# Tuning a nanobody against archaeal translation initiation factor 1A

The starting design was a nanobody modelled against the strands and neighbouring loops of translation initiation factor 1A from Archaea. All the structures and binding outcomes described here were computed, and none was measured.

Target: MPKKKYKSHEVIEIKDVRVPIEGEVLGVVERMVGNDKLVVNCTDGKTRLARIRGKFKKKVWIRNGDIVLVAPWDFQDDRADIVWRYNEGEVKWLKSRGYLSGLNV

Starting nanobody: QVQLVESGGGLVQPGGSLRLSCAASRSIASFFSMGWYRQAPGKERESVASHVSGGGTNYADSVKGRFTISRDNAKNTVYLQMNSLKPEDTAVYYCTTLLFDEDEKSWGQGTQVTVSS

Here is the predicted structure of the unmutated complex.
Amino acid sequence: MPKKKYKSHEVIEIKDVRVPIEGEVLGVVERMVGNDKLVVNCTDGKTRLARIRGKFKKKVWIRNGDIVLVAPWDFQDDRADIVWRYNEGEVKWLKSRGYLSGLNV
Amino acid sequence: QVQLVESGGGLVQPGGSLRLSCAASRSIASFFSMGWYRQAPGKERESVASHVSGGGTNYADSVKGRFTISRDNAKNTVYLQMNSLKPEDTAVYYCTTLLFDEDEKSWGQGTQVTVSS
């Protein structure tokens, strides 16, 4: 697959879509449960009680049905931190690459 | 905050069955998750089975197809049905819960399961 790094004539800010690295997993927000917590159904088949840290909360609104990136806690795998929220274009990109397999989205 | 009392452990021959119970002091409808861990002598505590409110059920690979977690909300009780028991299932089994408003799991005192001829 050719790299597109040298297409400099298009004035399009193409953001690299953040993908999971070690210790991260994609999921869909099932519901908000208050106190900066939400239930996330993850691509690895697990459902986690995720939290939104204060600085991140001030940057984004998260709603039911949003696709998010979470980092499960080392000791409590049914807990996680929200580390990213995807916009509509990024979700399309993730779907097209098969990253959302296993989610009903 | 939440008191958890396990029961149903004991001595059983290989291939046998046991059913563990975990009675909770609060309504289990308010829990995000409930589950079972076990710890064998000289080994680290490991997750055996978990049930997430509104979500799925997860099992350790070593127990899939043999163990089944279930619950009875009316009795505030979680169960672990253990079939086809093996000597390597010998451990202290702990019930755990995670409430929506807490960051850490609550733990019971444990019940001994011994699988030996």

Residues are numbered sequentially along each chain, with no antibody numbering scheme. In the binder's CDR1 loop, Phe32 lay across target Val39, Thr47, Arg48 and Leu49, while Ser33 hydrogen-bonded to target Asp78. Val52 in CDR2 rested against target Thr47.

CDR3 supplied the rest. Leu98 leaned on target Arg79, and Phe100 covered target Val33 and Leu49. Backbone hydrogen bonds tied Phe100 to target Lys37, Glu102 to target Arg79, and Asp103 and Lys105 to target Gln76. Asp103 also touched target Trp73 and formed salt bridges with Lys37 and Arg79, while Lys105 paired with target Asp78.

Each candidate was built from the best design so far, called the reference, and compared with it. All swaps were in the binder.

## F100I/D103Q/K105V

The candidate carrying F100I/D103Q/K105V in CDR3 ranked lower than the starting design. It could not be placed confidently on the target, so its contacts were unknown. The swaps removed the ring over target Val33 and Leu49, along with the charges that had paired with target Lys37, Arg79 and Asp78. Any of those losses could have mattered.

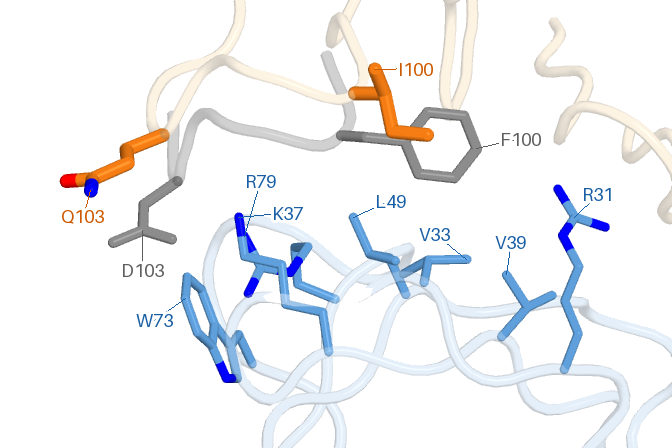
F100I and D103Q laid onto the earlier design's pose, with old side chains in gray, new ones in orange, and target Arg31, Val33, Lys37, Val39, Leu49, Trp73 and Arg79 in blue. Throughout, dashed lines are the polar contacts of just the one model drawn; the text follows the consensus of the predictions, so the two can differ.

## G54H

With G54H in CDR2, predicted affinity fell. Gly54 had only grazed target Glu30, and the histidine version had no reliable pose. The swap put a polar ring where there had been no side chain, but the contacts did not reveal why that hurt.

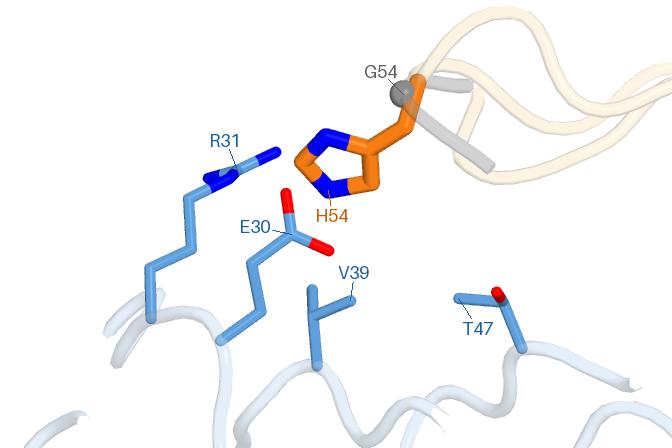
G54H beside target Glu30, Arg31, Val39 and Thr47.

## G54F/F100Y/E102S

The combination G54F/F100Y/E102S ranked far higher and became the reference. Where glycine had scarcely reached the target, Phe54 now lay against target Glu30, Arg31 and Val39. A phenyl ring can cover both a valine and the carbon stems of long charged side chains.

In CDR3, Tyr100 kept phenylalanine's contacts with target Val33, Leu49 and Lys37, and Ser102 kept the backbone hydrogen bond to target Arg79. The added packing at position 54 was a plausible source of the gain, but the swaps arrived together and none could take sole credit.

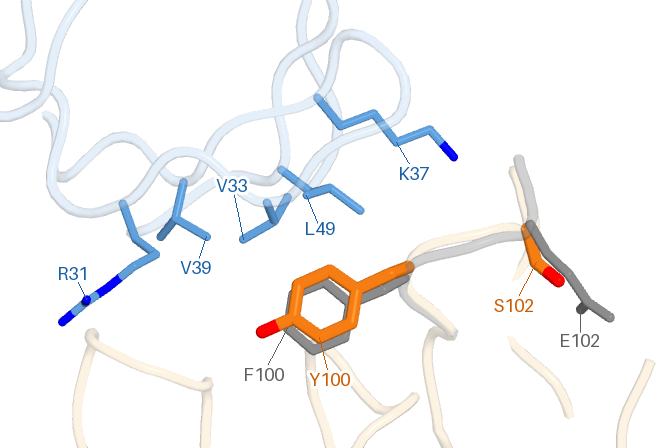
F100Y and E102S with target Arg31, Val33, Lys37, Val39 and Leu49.

## E104G

E104G in CDR3 was predicted to be harmless, ranking about level with the reference, and was not kept. Glutamate and glycine both just brushed target Gln76, which suggested that this side chain contributed little in that design.

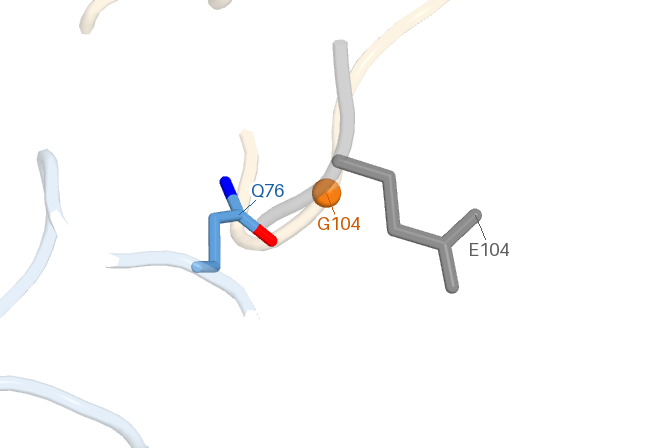
E104G next to target Gln76.

## S53R

The CDR2 swap S53R ranked worse. Arginine, like serine before it, made only glancing contact with target Val39 and Thr47. Its length and positive charge found no new partner, though the contacts gave no clear reason for the decline.

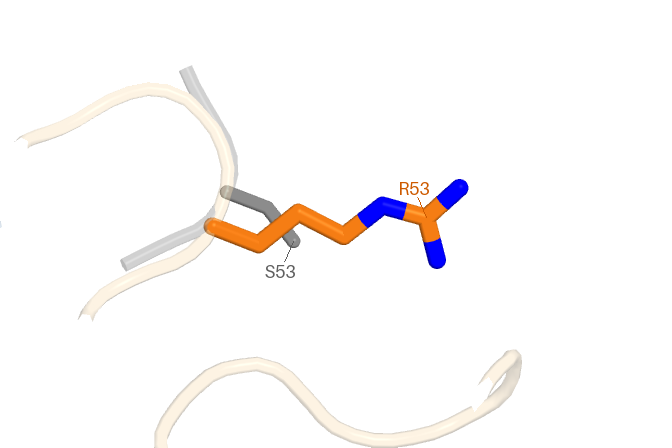
S53R, with no target residue close enough to be drawn.

## G55V

Predicted affinity fell sharply with G55V in CDR2. Gly55 had sat at the fringe of target Thr47, and the valine candidate had no dependable pose. Glycine fits tight spaces and allows backbone angles that a branched residue resists, so the loop may have needed either property.

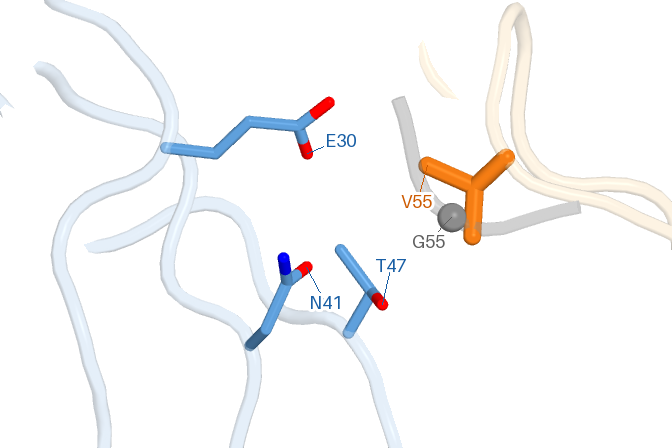
G55V near target Glu30, Asn41 and Thr47.

## F54D

The F54D candidate was predicted to bind more weakly. Asp54 formed a salt bridge with target Arg31 and still touched Val39, but lost the ring's packing against target Glu30 and Arg31. Binder Tyr100 also gained a hydrogen bond to target Arg31. These polar links apparently did not replace the broad phenyl surface, perhaps because exposed charges already interact well with water.

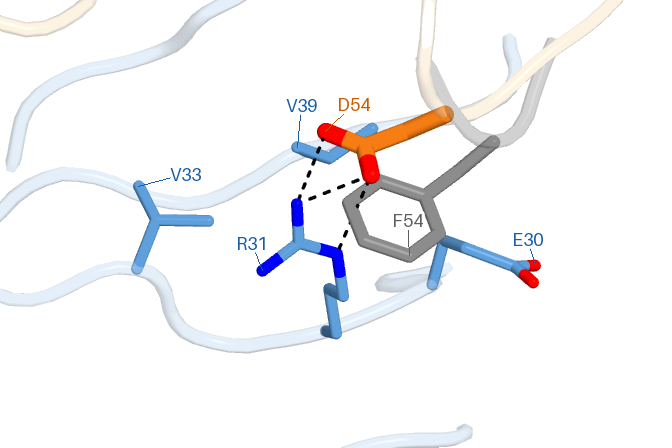
F54D with target Glu30, Arg31, Val33 and Val39.

## S33E

S33E in CDR1 ranked far lower. In the reference, binder Ser33 lightly touched target Asp78. No trustworthy pose emerged with glutamate, but a longer, negatively charged side chain beside that aspartate would probably have caused repulsion or crowding.

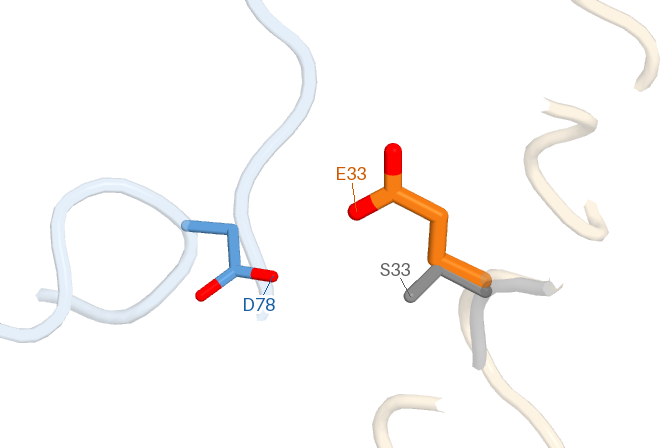
S33E laid onto the earlier design's pose, beside target Asp78.

## F54N/G55Y/S102W

Together, F54N/G55Y/S102W were predicted to be very harmful. The candidate's position on the target was uncertain. It gave up the ring against target Glu30, Arg31 and Val39, replaced the glycine near target Thr47, and added bulk where CDR3 made a backbone hydrogen bond to target Arg79. Earlier single swaps had made positions 54 and 55 suspects, while the tryptophan's effect could not be separated.

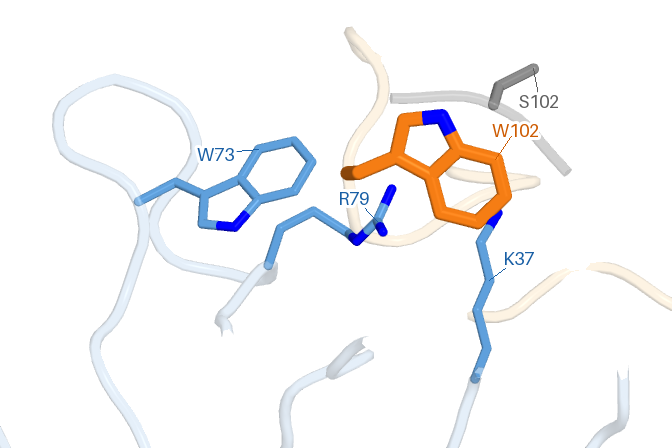
S102W laid onto the earlier design's pose, with target Lys37, Trp73 and Arg79.

## N58K

With N58K in CDR2, predicted affinity rose, and the swap was carried into the reference. Asn58 had made no lasting contact with the target, whereas Lys58 hydrogen-bonded to the backbone of target Gly45. Lysine's long, flexible side chain probably bridged a gap that asparagine could not span.

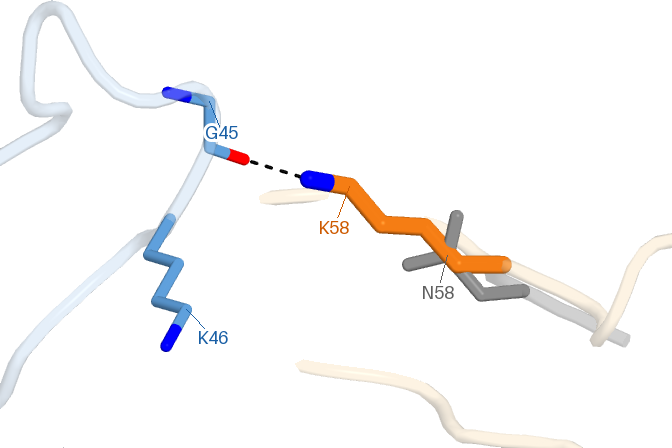
N58K with target Gly45 and Lys46.

## M34I

The CDR1 swap M34I left the ranking essentially unchanged and was not adopted. Neither methionine nor isoleucine contacted the target consistently. This position usually faces a nanobody's core, where one hydrophobic residue may simply have stood in for another.

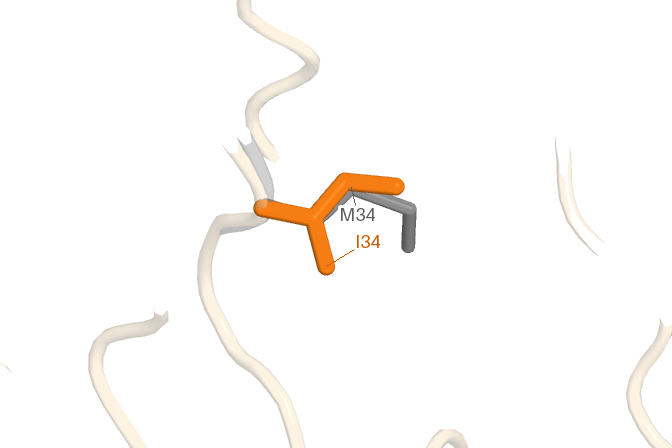
M34I, with no target residue near enough to show.

## K105L

K105L in CDR3 ranked much worse. Lys105 had formed a salt bridge with target Asp78, which uncharged leucine cannot do, and the candidate could not be positioned with confidence. As a lone swap, it pointed to that charge pair as an important anchor.

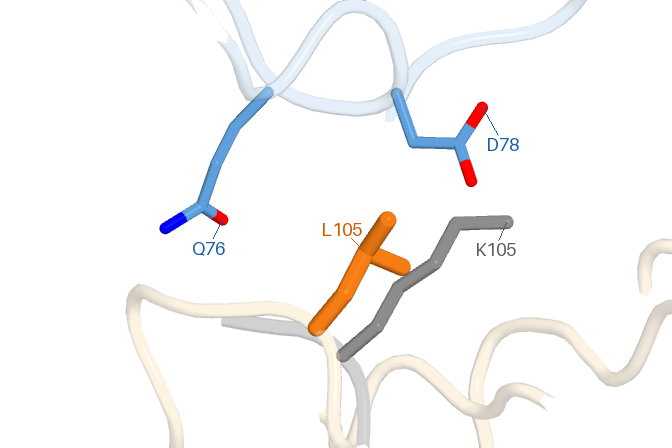
K105L beside target Gln76 and Asp78.

## L99G/Y100F/E104P

The candidate with L99G/Y100F/E104P was predicted to bind far more weakly. In the reference, Leu99 had skimmed target Leu49, Tyr100 had covered target Val33 and Leu49, and Glu104 had rested on target Phe75. The new contacts could not be established.

Phenylalanine at position 100 had made the same contacts as tyrosine in the starting design, so it seemed the least likely cause. Glycine may have loosened CDR3 or proline may have bent it, but neither was tested alone.

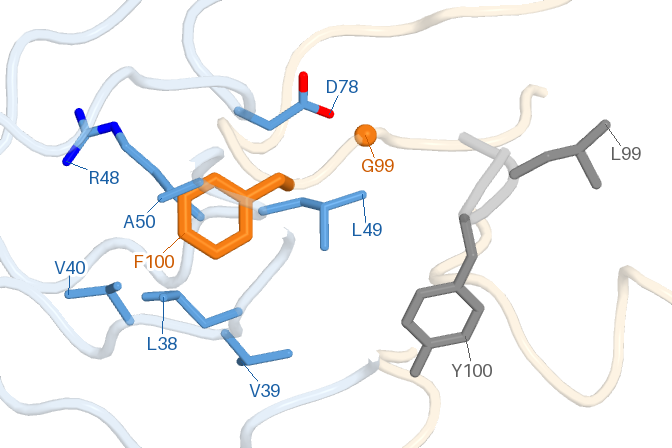
Y100F and L99G laid onto the earlier design's pose, with target Leu38, Val39, Val40, Arg48, Leu49, Ala50 and Asp78.

## K105Y

K105Y was predicted to be harmful. Tyrosine lay against target Asp78 and hydrogen-bonded to it in place of lysine's salt bridge, while binder Asp103 gained a backbone hydrogen bond to target Gln76. The loss was smaller than with leucine. That order suggested that Asp78 was best served from here by a positive charge, with a neutral hydrogen bond as a partial substitute.

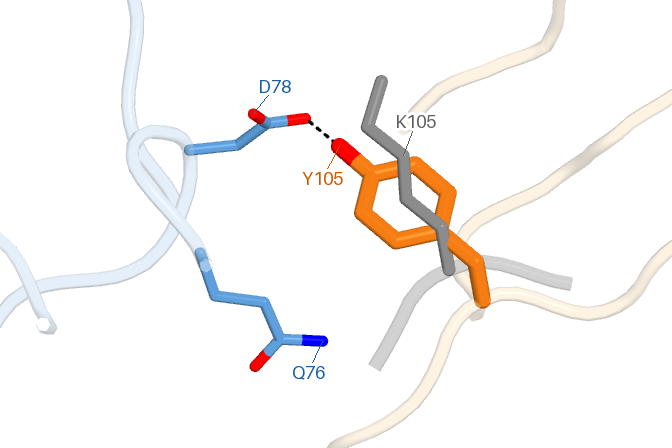
K105Y with target Gln76 and Asp78.

## G55T

The G55T candidate ranked far lower. Thr55 made a hydrogen bond to target Thr47, where glycine had only skirted target Asn41 and Thr47, so the contacts alone did not explain the drop. Threonine branches close to the backbone, as valine does, and their similar outcomes suggested a cost in loop shape or space.

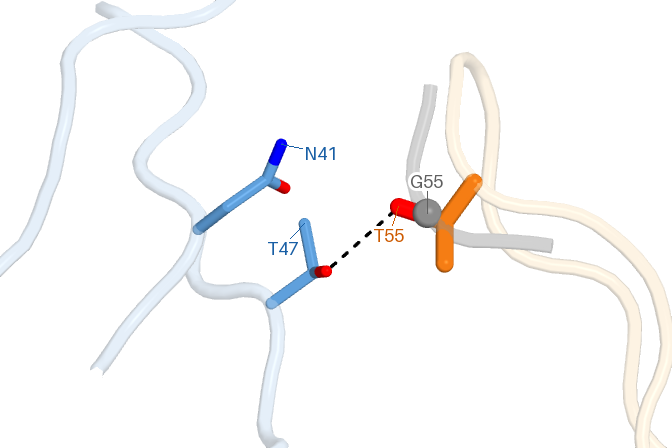
G55T near target Asn41 and Thr47.

## Y100T

Y100T in CDR3 brought a steep fall in predicted affinity. Threonine kept the backbone hydrogen bond to target Lys37 but lost the ring's contact with target Val33 and Leu49. Elsewhere, binder Leu98 met target Leu49, and target Lys37 gained a backbone hydrogen bond with binder Ser102 and a salt bridge with binder Asp103. These additions did not compensate, implying that covering the hydrophobic patch mattered more.

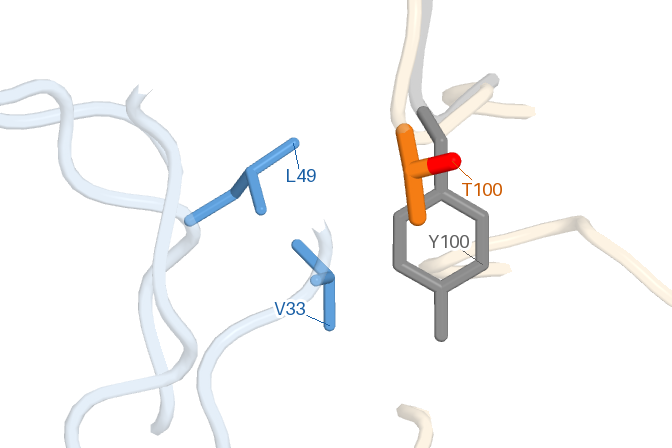
Y100T with target Val33 and Leu49.

## S33V

The candidate carrying S33V in CDR1 was predicted to bind more tightly and became the reference. Binder Val33 settled against target Asp78, which serine had only brushed, and binder Leu98 picked up contact with target Gln76. Valine is an unexpected neighbour for an aspartate, but it probably filled a small gap without bringing glutamate's length or negative charge.

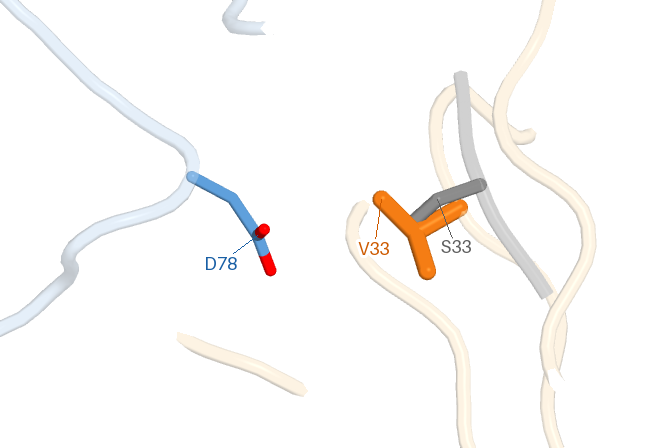
S33V beside target Asp78.

## F32D/Y100E/D101L

F32D/Y100E/D101L ranked far worse. No convincing pose was found. Acids replaced both the CDR1 ring over target Val39, Thr47, Arg48 and Leu49 and the CDR3 ring over target Val33 and Leu49. Burying charges against such hydrophobic surface would likely be costly. The loss of binder Asp101, which had faintly touched target Lys37, could also have contributed.

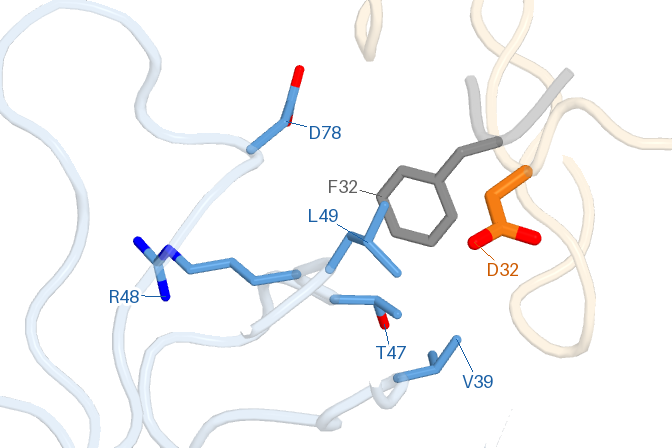
F32D laid onto the earlier design's pose, with target Val39, Thr47, Arg48, Leu49 and Asp78.

## S53G

Predicted affinity fell with S53G in CDR2. Glycine kept serine's marginal contact with target Val39 and Thr47, leaving the result unexplained at the interface. Since both a larger and a smaller residue ranked lower, serine may have helped to shape the loop.

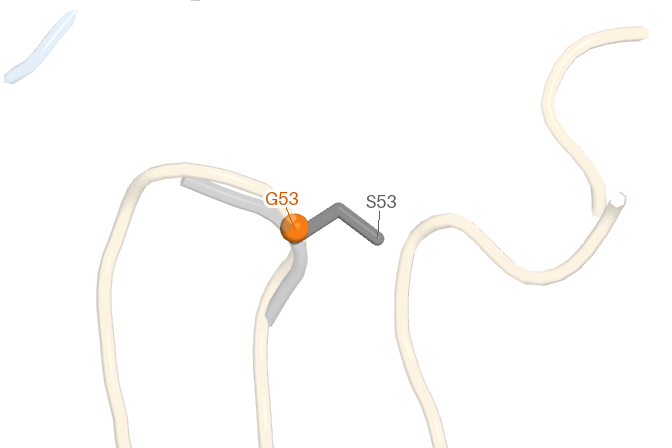
S53G, with no target residue within drawing range.

## The best design: S33V/G54F/N58K/F100Y/E102S

The best design carried S33V/G54F/N58K/F100Y/E102S and ranked far higher than the start. Its interface was predicted with moderate confidence.

Final nanobody: QVQLVESGGGLVQPGGSLRLSCAASRSIASFFVMGWYRQAPGKERESVASHVSFGGTKYADSVKGRFTISRDNAKNTVYLQMNSLKPEDTAVYYCTTLLYDSDEKSWGQGTQVTVSS

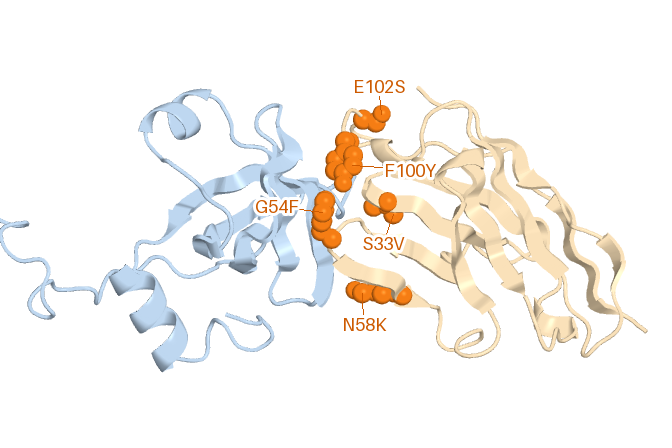
The whole final complex, with the target in pale blue, the binder in pale orange and the side chains that differ from the start as orange spheres.

## What this target wants from a binder

The predictions favored aromatic rings over the target's strands: binder Phe32 on Val39, Thr47, Arg48 and Leu49, binder Phe54 on Glu30, Arg31 and Val39, and binder Tyr100 on Val33 and Leu49. Single swaps supported the rings at 54 and 100, although histidine did not serve at 54. Phe32 was never changed alone.

Around target Asp78, they favored a positive lysine at binder position 105 and a compact valine at 33. Another lysine, at 58, reached the backbone of target Gly45. In the final model, binder Leu98, Ser102 and Asp103 held target Arg79 through packing, a backbone hydrogen bond and a salt bridge, respectively.

The predictions also favored leaving binder Ser53 and Gly55 alone, despite their slight contact with the target. The changes to avoid were an acid at binder position 33, branched residues at 55, small polar replacements for the rings, and loss of the charge at 105. An extra hydrogen bond or salt bridge did not rescue candidates that gave up a well-placed ring or the loop's Gly55.